# Mutating an antibody Fv against a YlxP-like protein

The target was a YlxP-like protein from Actinomycetota.

Target sequence: MFVGALELDILLGDVHSLKQKRSVVRPVLAEVRKRFAVSVAEAGHTDLHRRTLIGVAVVAEAGEHVRDVLDSCERYVASRPEFELLSAHRRLLGPDD

Starting Fv, numbered sequentially along each chain: VH: QVQLQESGPGLVKPSETLSLTCTVSGFSISDSFLHWVRQAPGKGLEWLGVIDSGSDPYYNTPFTSRLTISVDTSKNQFSLKLSSVTAADTAVYYCARRNNSGGYHWGQGTLVTVSS VL: EIVLTQSPDFQSVTPKEKVTITCRASQSVGISLHWYQQKPDQSPKLLIKHADELLSGIPSRFSGSGSGTDFTLTINSLEAEDAATYYCQQFYRGPRTFGQGTKLEIK

Here is the predicted structure of the unmutated complex.
Amino acid sequence: MFVGALELDILLGDVHSLKQKRSVVRPVLAEVRKRFAVSVAEAGHTDLHRRTLIGVAVVAEAGEHVRDVLDSCERYVASRPEFELLSAHRRLLGPDD
Amino acid sequence: QVQLQESGPGLVKPSETLSLTCTVSGFSISDSFLHWVRQAPGKGLEWLGVIDSGSDPYYNTPFTSRLTISVDTSKNQFSLKLSSVTAADTAVYYCARRNNSGGYHWGQGTLVTVSS
Amino acid sequence: EIVLTQSPDFQSVTPKEKVTITCRASQSVGISLHWYQQKPDQSPKLLIKHADELLSGIPSRFSGSGSGTDFTLTINSLEAEDAATYYCQQFYRGPRTFGQGTKLEIK
Repeated sequence: MFVGALELDILLGDVHSLKQKRSVVRPVLAEVRKRFAVSVAEAGHTDLHRRTLIGVAVVAEAGEHVRDVLDSCERYVASRPEFELLSAHRRLLGPDD
Repeated sequence: QVQLQESGPGLVKPSETLSLTCTVSGFSISDSFLHWVRQAPGKGLEWLGVIDSGSDPYYNTPFTSRLTISVDTSKNQFSLKLSSVTAADTAVYYCARRNNSGGYHWGQGTLVTVSS
Repeated sequence: EIVLTQSPDFQSVTPKEKVTITCRASQSVGISLHWYQQKPDQSPKLLIKHADELLSGIPSRFSGSGSGTDFTLTINSLEAEDAATYYCQQFYRGPRTFGQGTKLEIK
């Protein structure tokens, strides 16, 4: 069993409230969850208007599949014009970890 | 159509503050992310930081104590200040704006020399 | 800090040849790597996003590949206007860093 985690640290555009932040971020989370069949949530910077950490988790039998899914998630989130991707850190856990 | 132009003094004395302005036209500043990148003569590129129109900058780690990036939306301008400069800060300074297709529009760069 | 080491530092090339440039990261960066082109006396230009995504308007003779620690930029049939310095950049973890550059010149 392999487990992958991806942390996307993101600067948001012209966002002035936590309510406005939710309206920008939530549709992206919903689309990532639907499109890639992953666990996804805002996993940090929850008290900041202009910053978010999007966390993704996936489990699969093959490590290659985990990497492919995380790659797809990163590409999709980074393609959003309202997001500026600051960093994209990941962890992969296998049977021997 | 999209244009960025860096401007500021070409010569700055050691220990002083380097101050640059990026003036932009041909795009909406309110939804823009602007990056600052520099290049020492004969050397590679160095990323300094990024800011959006909401004035919430993110700095590259080595510069967090000396670098200030700001925006003035009424003037369509982004600014860079680098304090306590040394000869190592001599470089061509570029501003660059990320476009909606994921590419960048770059200014032509401005050389800043740090010398007595 | 993640160090990106490019190879070669310099290469003199003949038009129509295939050119390969490598970028090796000191630790895995997943696919969080871009390729830039900088022609003499010009500003940098982004060619390839996320290791292999060719930007709109970039000639199809350019391609990128790799993930993790080893990345390759390929120019399948070199044109004279491709004489430039090429840089890889990682954004896997701060601080963001560039490779030292690979300069291509035409014979």

All structures and binding effects described here were predicted by computation, not measured.

## 1. VH Gly54 to Glu

Mutating VH Gly54 to Glu in CDR-H2 was predicted to diminish binding relative to the starting design, which remained the baseline. Glycine had only grazed target Arg50, whereas glutamate formed a salt bridge with it and reached target His16. VH Asp52 lost contact with target Gly13, but the contacts did not clearly explain the decline.

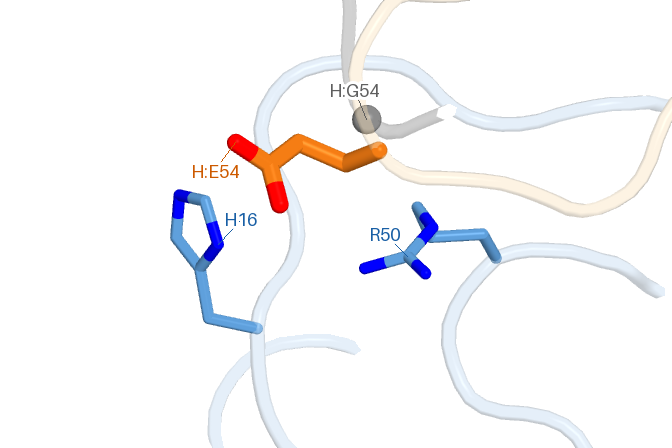
VH Gly54 to Glu, with the old residue in gray, the new in orange, and target His16 and Arg50 in blue. In every panel, a dashed line is a polar contact in that particular model; the text follows the consensus of the predictions, so the two can differ.

## 2. VH Val50 to Asn

VH Val50 to Asn in CDR-H2 was predicted to be severely damaging. Valine had rested against target Leu11, and the mutant could not be placed reliably on the target. A polar amide probably suited that hydrophobic neighbor poorly.

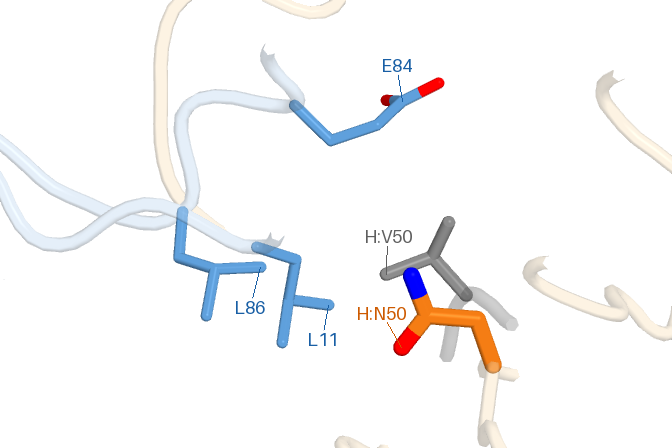
VH Val50 to Asn, with target Leu11, Glu84 and Leu86.

## 3. VH Phe33 to Leu and VH His35 to Tyr

With VH Phe33 to Leu and VH His35 to Tyr in CDR-H1, predicted affinity fell. Phe33 had covered target Leu11 to Gly13 and Glu82 to Glu84, while leucine reached only Leu11. Tyr35, like histidine, hydrogen-bonded to target Glu84, but the Fv sat differently. Losing the broad phenyl ring was a plausible cause, though neither mutation was tested alone.

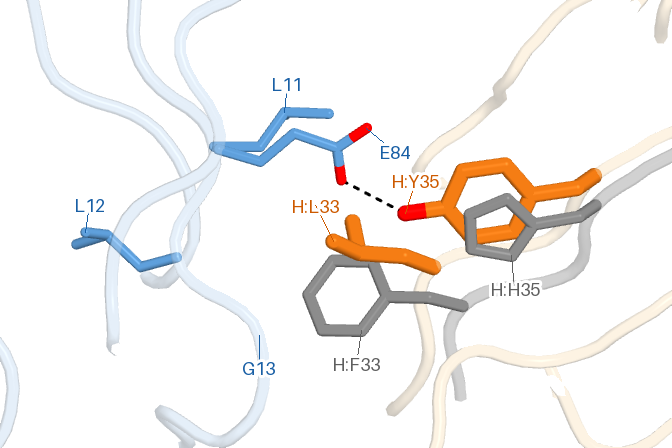
VH Phe33 to Leu and His35 to Tyr, with the old binder overlaid on the new pose, beside target Leu11, Leu12, Gly13 and Glu84.

## 4. VH Phe33 to Tyr and VL Tyr92 to Phe

Together, VH Phe33 to Tyr and VL Tyr92 to Phe were predicted to destabilize the complex greatly. In CDR-L3, Tyr92 had lain along target Ala88, His89 and Arg90, hydrogen-bonding to that strand's backbone. Adding a hydroxyl to one ring and removing it from the other left no trustworthy binding arrangement, and either change could have been responsible.

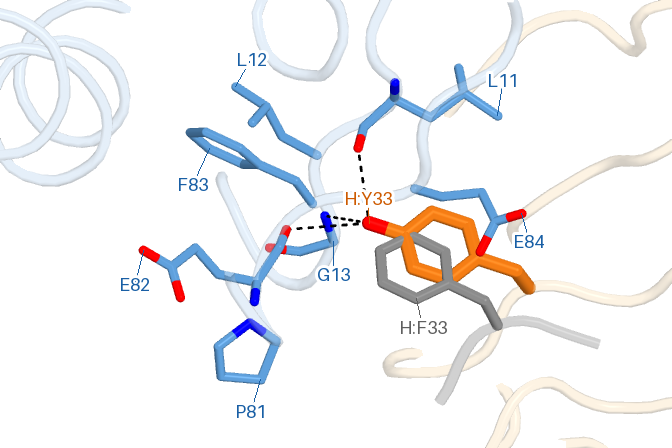
VH Phe33 to Tyr, with target Leu11 to Gly13 and Pro81 to Glu84.

## 5. VH Val50 to Tyr

Changing VH Val50 to Tyr made predicted affinity fall sharply. No dependable model of the complex emerged. Taken with the asparagine mutant, this suggested that the space beside target Leu11 suited a side chain both small and nonpolar.

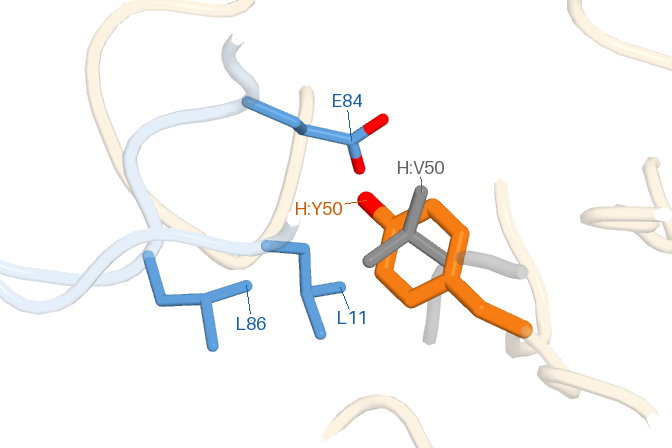
VH Val50 to Tyr, with target Leu11, Glu84 and Leu86.

## 6. VH Ser30 to Ile and VL Tyr92 to Ile

Pairing VH Ser30 to Ile in CDR-H1 with VL Tyr92 to Ile was predicted to be damaging. Either residue at VH position 30 merely brushed target Asp14. VL Ile92 still touched target Ala88 but lost tyrosine's hydrogen bonds and its packing against His89 and Arg90, the likelier source of the harm.

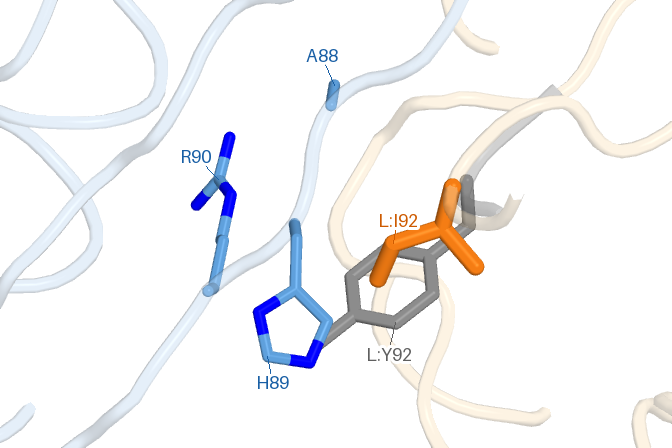
VL Tyr92 to Ile, with target Ala88, His89 and Arg90.

## 7. VH Phe33 to Arg and VL Tyr92 to Trp

VH Phe33 to Arg with VL Tyr92 to Trp was predicted to diminish binding drastically. The Fv's placement became too uncertain to assign contacts. A charge beside target Leu11 or a bulkier ring against target Ala88 to Arg90 might each have fitted badly.

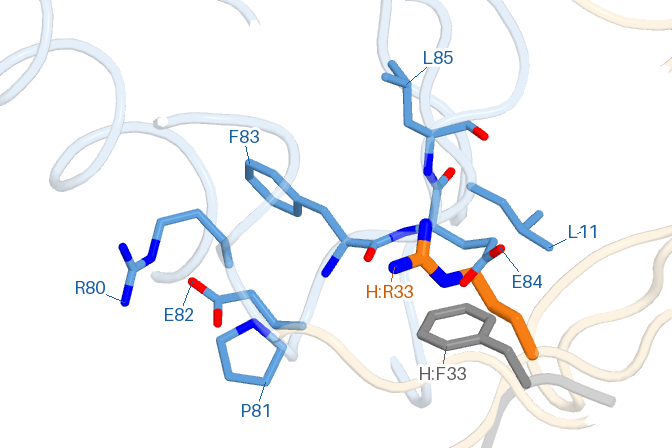
VH Phe33 to Arg, overlaid on the baseline pose, with target Leu11 and Arg80 to Leu85.

## 8. VH Arg98 to His

In CDR-H3, VH Arg98 to His was predicted to destabilize the complex. Arginine had formed a salt bridge with target Glu84 and a hydrogen bond to the Phe83 backbone. Histidine simply leaned on Glu84, probably being too short and too rarely charged to do either job. VH Asp52 also lost contact with target Gly13.

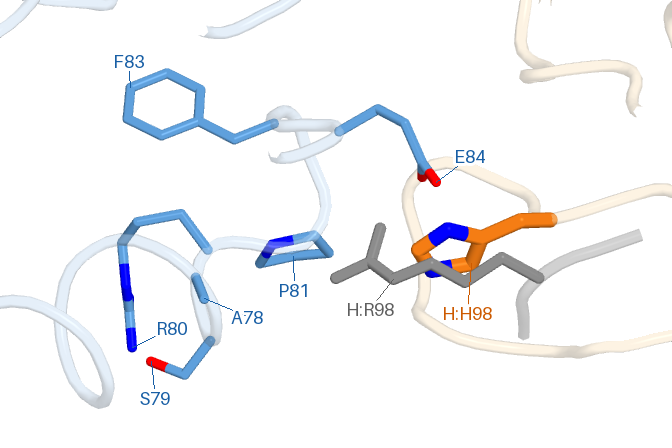
VH Arg98 to His, with target Ala78 to Pro81, Phe83 and Glu84.

## 9. VH Tyr58 to Arg and VH Tyr104 to Ala

After VH Tyr58 to Arg in CDR-H2 and VH Tyr104 to Ala in CDR-H3, predicted affinity fell steeply. Tyr58 had lain against target Arg51 and Leu86. Arginine kept the Leu86 contact and formed a salt bridge with target Asp9, but sat close to the positive Arg51. Ala104 gave up a faint contact with target Glu84, and VL Phe91 lost its backbone hydrogen bond with target Ala88. Repulsion, lost support from Tyr104, or both may have outweighed the new bridge.

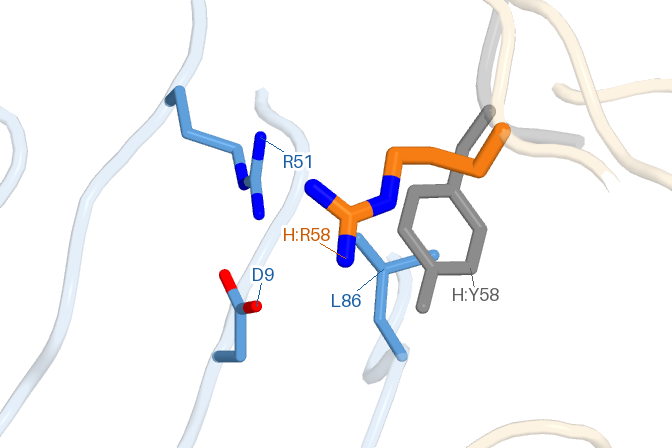
VH Tyr58 to Arg, with target Asp9, Arg51 and Leu86.

## 10. VH Asp52 to Asn

VH Asp52 to Asn in CDR-H2 was predicted to boost binding, and this mutant became the baseline. Aspartate had touched target Gly13 and paired with Arg50. Asparagine instead met target Leu11 and hydrogen-bonded to the Leu12 backbone, while VH Asp56 took over the salt bridge to Arg50. The amide, a hydrogen-bond donor unlike the carboxylate, apparently added a backbone anchor without leaving Arg50 unpaired.

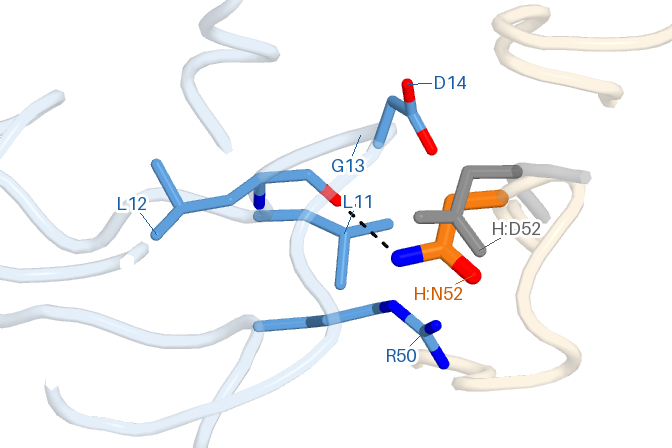
VH Asp52 to Asn, with target Leu11 to Asp14 and Arg50.

## 11. VH Tyr58 to Val

VH Tyr58 to Val was predicted to be tolerated, with binding essentially unchanged, and was not kept. Valine retained contact with target Leu86 but not Arg51, suggesting that the ring was dispensable.

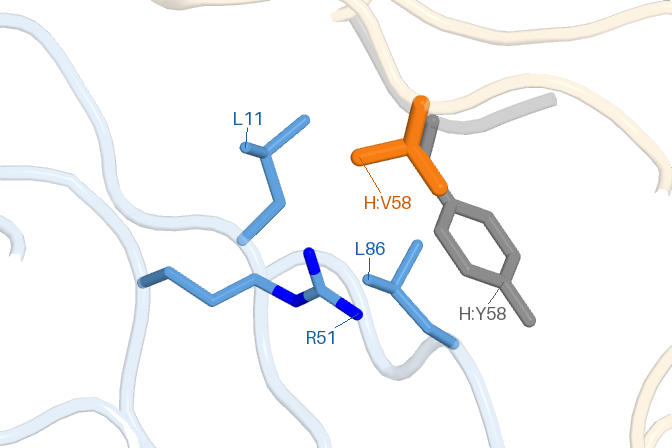
VH Tyr58 to Val, with target Leu11, Arg51 and Leu86.

## 12. VH Asn52 to Gln and VL Arg96 to Met

Combining VH Asn52 to Gln with VL Arg96 to Met in CDR-L3 was predicted to be highly damaging. The longer glutamine touched target Leu11 and Arg50 but missed the Leu12 backbone, and VH Asp56 lost its salt bridge. Arg96 had hydrogen-bonded to the backbone of target Leu85 and Leu86, whereas methionine made no lasting contact. Both mutations removed backbone anchors, so both may have contributed.

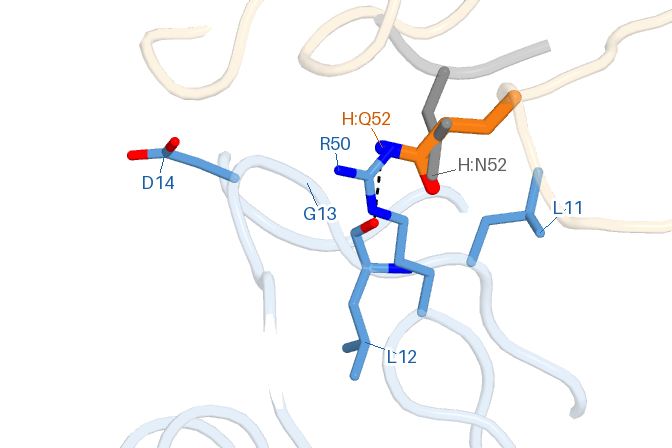
VH Asn52 to Gln, with target Leu11 to Asp14 and Arg50.

## 13. VL Phe91 to Leu and VL Arg93 to Asp

VL Phe91 to Leu and VL Arg93 to Asp in CDR-L3 were jointly predicted to be advantageous, and both entered the baseline. Like their predecessors, Leu91 touched target Leu85 and Asp93 hydrogen-bonded to target His89, so the contacts did not explain the gain. A negative charge might have been more comfortable near target His89 and Arg90, but neither mutation was isolated.

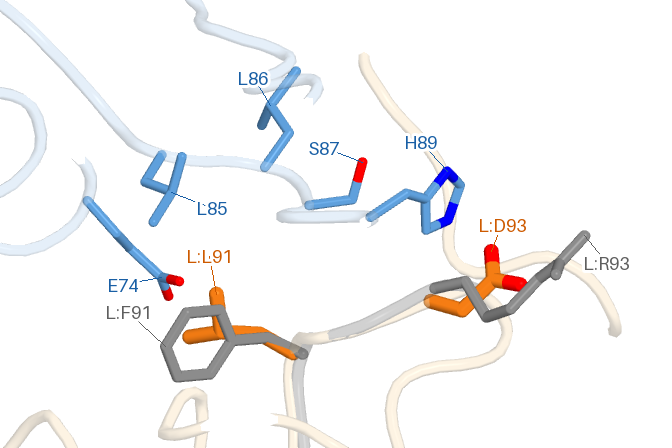
VL Phe91 to Leu and Arg93 to Asp, with target Glu74, Leu85 to Ser87 and His89.

## 14. VL Tyr92 to Leu

On its own, VL Tyr92 to Leu was predicted to destabilize the complex severely. Tyrosine's packing and hydrogen bonds along target Ala88 to Arg90 gave way to glancing contacts, and VL Leu91 parted from target Leu85. As with isoleucine, even the backbone-to-backbone bond vanished, implying that tyrosine helped hold the loop against the strand.

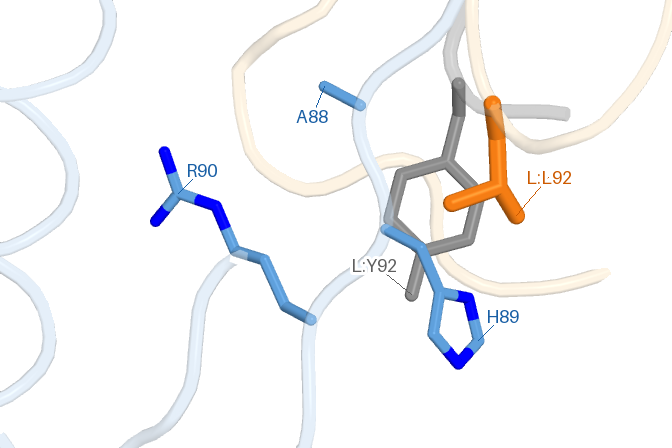
VL Tyr92 to Leu, with target Ala88, His89 and Arg90.

## 15. VH Tyr58 to Val and VL Gly94 to Ile

When VH Tyr58 to Val was combined with VL Gly94 to Ile in CDR-L3, predicted affinity rose, and both were carried forward. Val58 reached target Leu11 as well as Leu86, and Ile94 grazed Leu86 where glycine had made no consistent contact. VH Arg98 gained a hydrogen bond to the target Arg80 backbone, although some contacts faded, including the hydrogen bond from VL His50 to target Glu74. Because Val58 alone had been neutral on an earlier baseline, Ile94 or the combination probably helped, perhaps by enclosing Leu86 in nonpolar side chains.

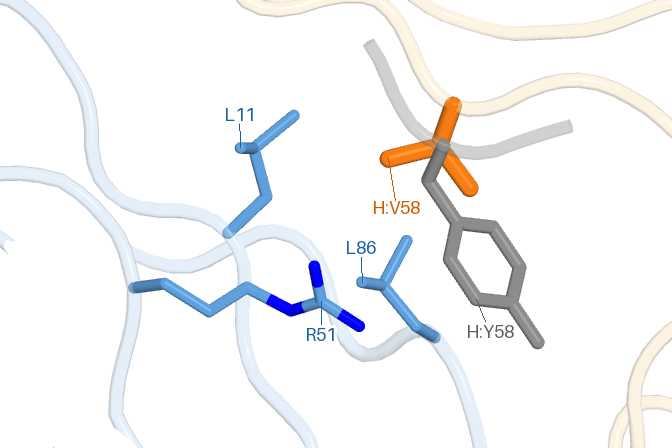
VH Tyr58 to Val, with target Leu11, Arg51 and Leu86.

## 16. VH Ser30 to His

VH Ser30 to His was predicted to leave binding about the same, so serine stayed. Both residues only skimmed target Asp14. The bond from VH Arg98 to target Arg80 disappeared, suggesting that it mattered little.

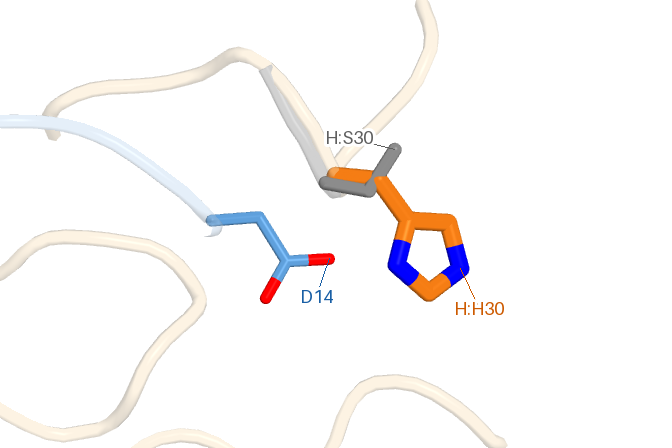
VH Ser30 to His, with target Asp14.

## 17. VH Arg98 to Glu

Switching VH Arg98 to Glu was predicted to diminish binding greatly, and the baseline stood. The hydrogen bonds to the target backbone were lost, and a negative charge now faced target Glu84. Elsewhere, VH Asp31 approached the similarly charged target Asp14, and VH Asp56 separated from target Arg50. Turning attraction into repulsion likely explained why glutamate cost more than histidine had.

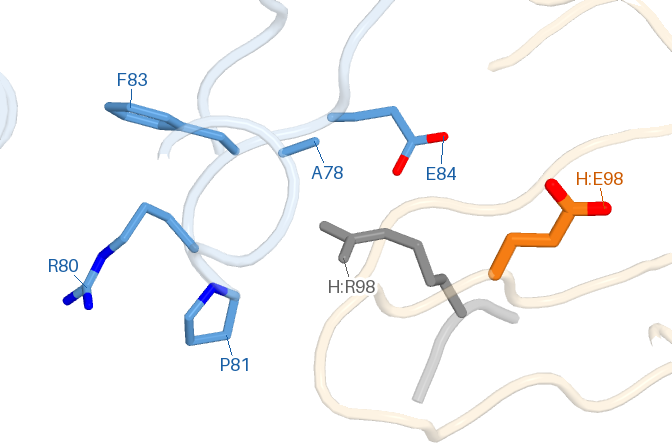
VH Arg98 to Glu, with target Ala78, Arg80, Pro81, Phe83 and Glu84.

## The resulting design

The best design overall was mutant 15, carrying VH Asn52 and Val58 with VL Leu91, Asp93 and Ile94. It was predicted to bind far better than the starting Fv, through a confidently modelled interface.

Final sequence: VH: QVQLQESGPGLVKPSETLSLTCTVSGFSISDSFLHWVRQAPGKGLEWLGVINSGSDPVYNTPFTSRLTISVDTSKNQFSLKLSSVTAADTAVYYCARRNNSGGYHWGQGTLVTVSS VL: EIVLTQSPDFQSVTPKEKVTITCRASQSVGISLHWYQQKPDQSPKLLIKHADELLSGIPSRFSGSGSGTDFTLTINSLEAEDAATYYCQQLYDIPRTFGQGTKLEIK

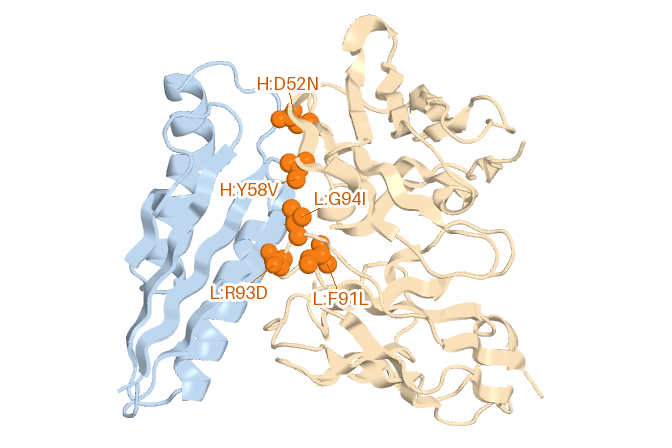
The whole final complex, with the target in pale blue, the Fv in pale orange, and side chains that differ from the start as orange spheres.

## What this target wants from a binder

The predictions favored aromatic anchors at VH Phe33, spanning the target's Leu11 and Phe83 loops, and VL Tyr92, lying along its Ala88 to Arg90 strand. They also favored complementary charges: VH Arg98 and VL Arg96 at target Glu84, and VH Asp56 at target Arg50. VL Asp52 and Glu53 likewise paired with target Arg75, though these acids and Asp56 were never mutated.

Near target Leu11, the preferred residues were a small hydrophobic one at VH position 50 and a short amide at VH position 52. VH Val58 with VL Ile94, and VL Leu91 with VL Asp93, were favored as pairs.

The predictions argued against like charges near target Glu84 or Arg51, polar or bulky residues at VH position 50, glutamate at VH position 54, and aliphatic replacements for VL Tyr92. Every mutant lacking VH Phe33 also fared worse, although each carried a second mutation.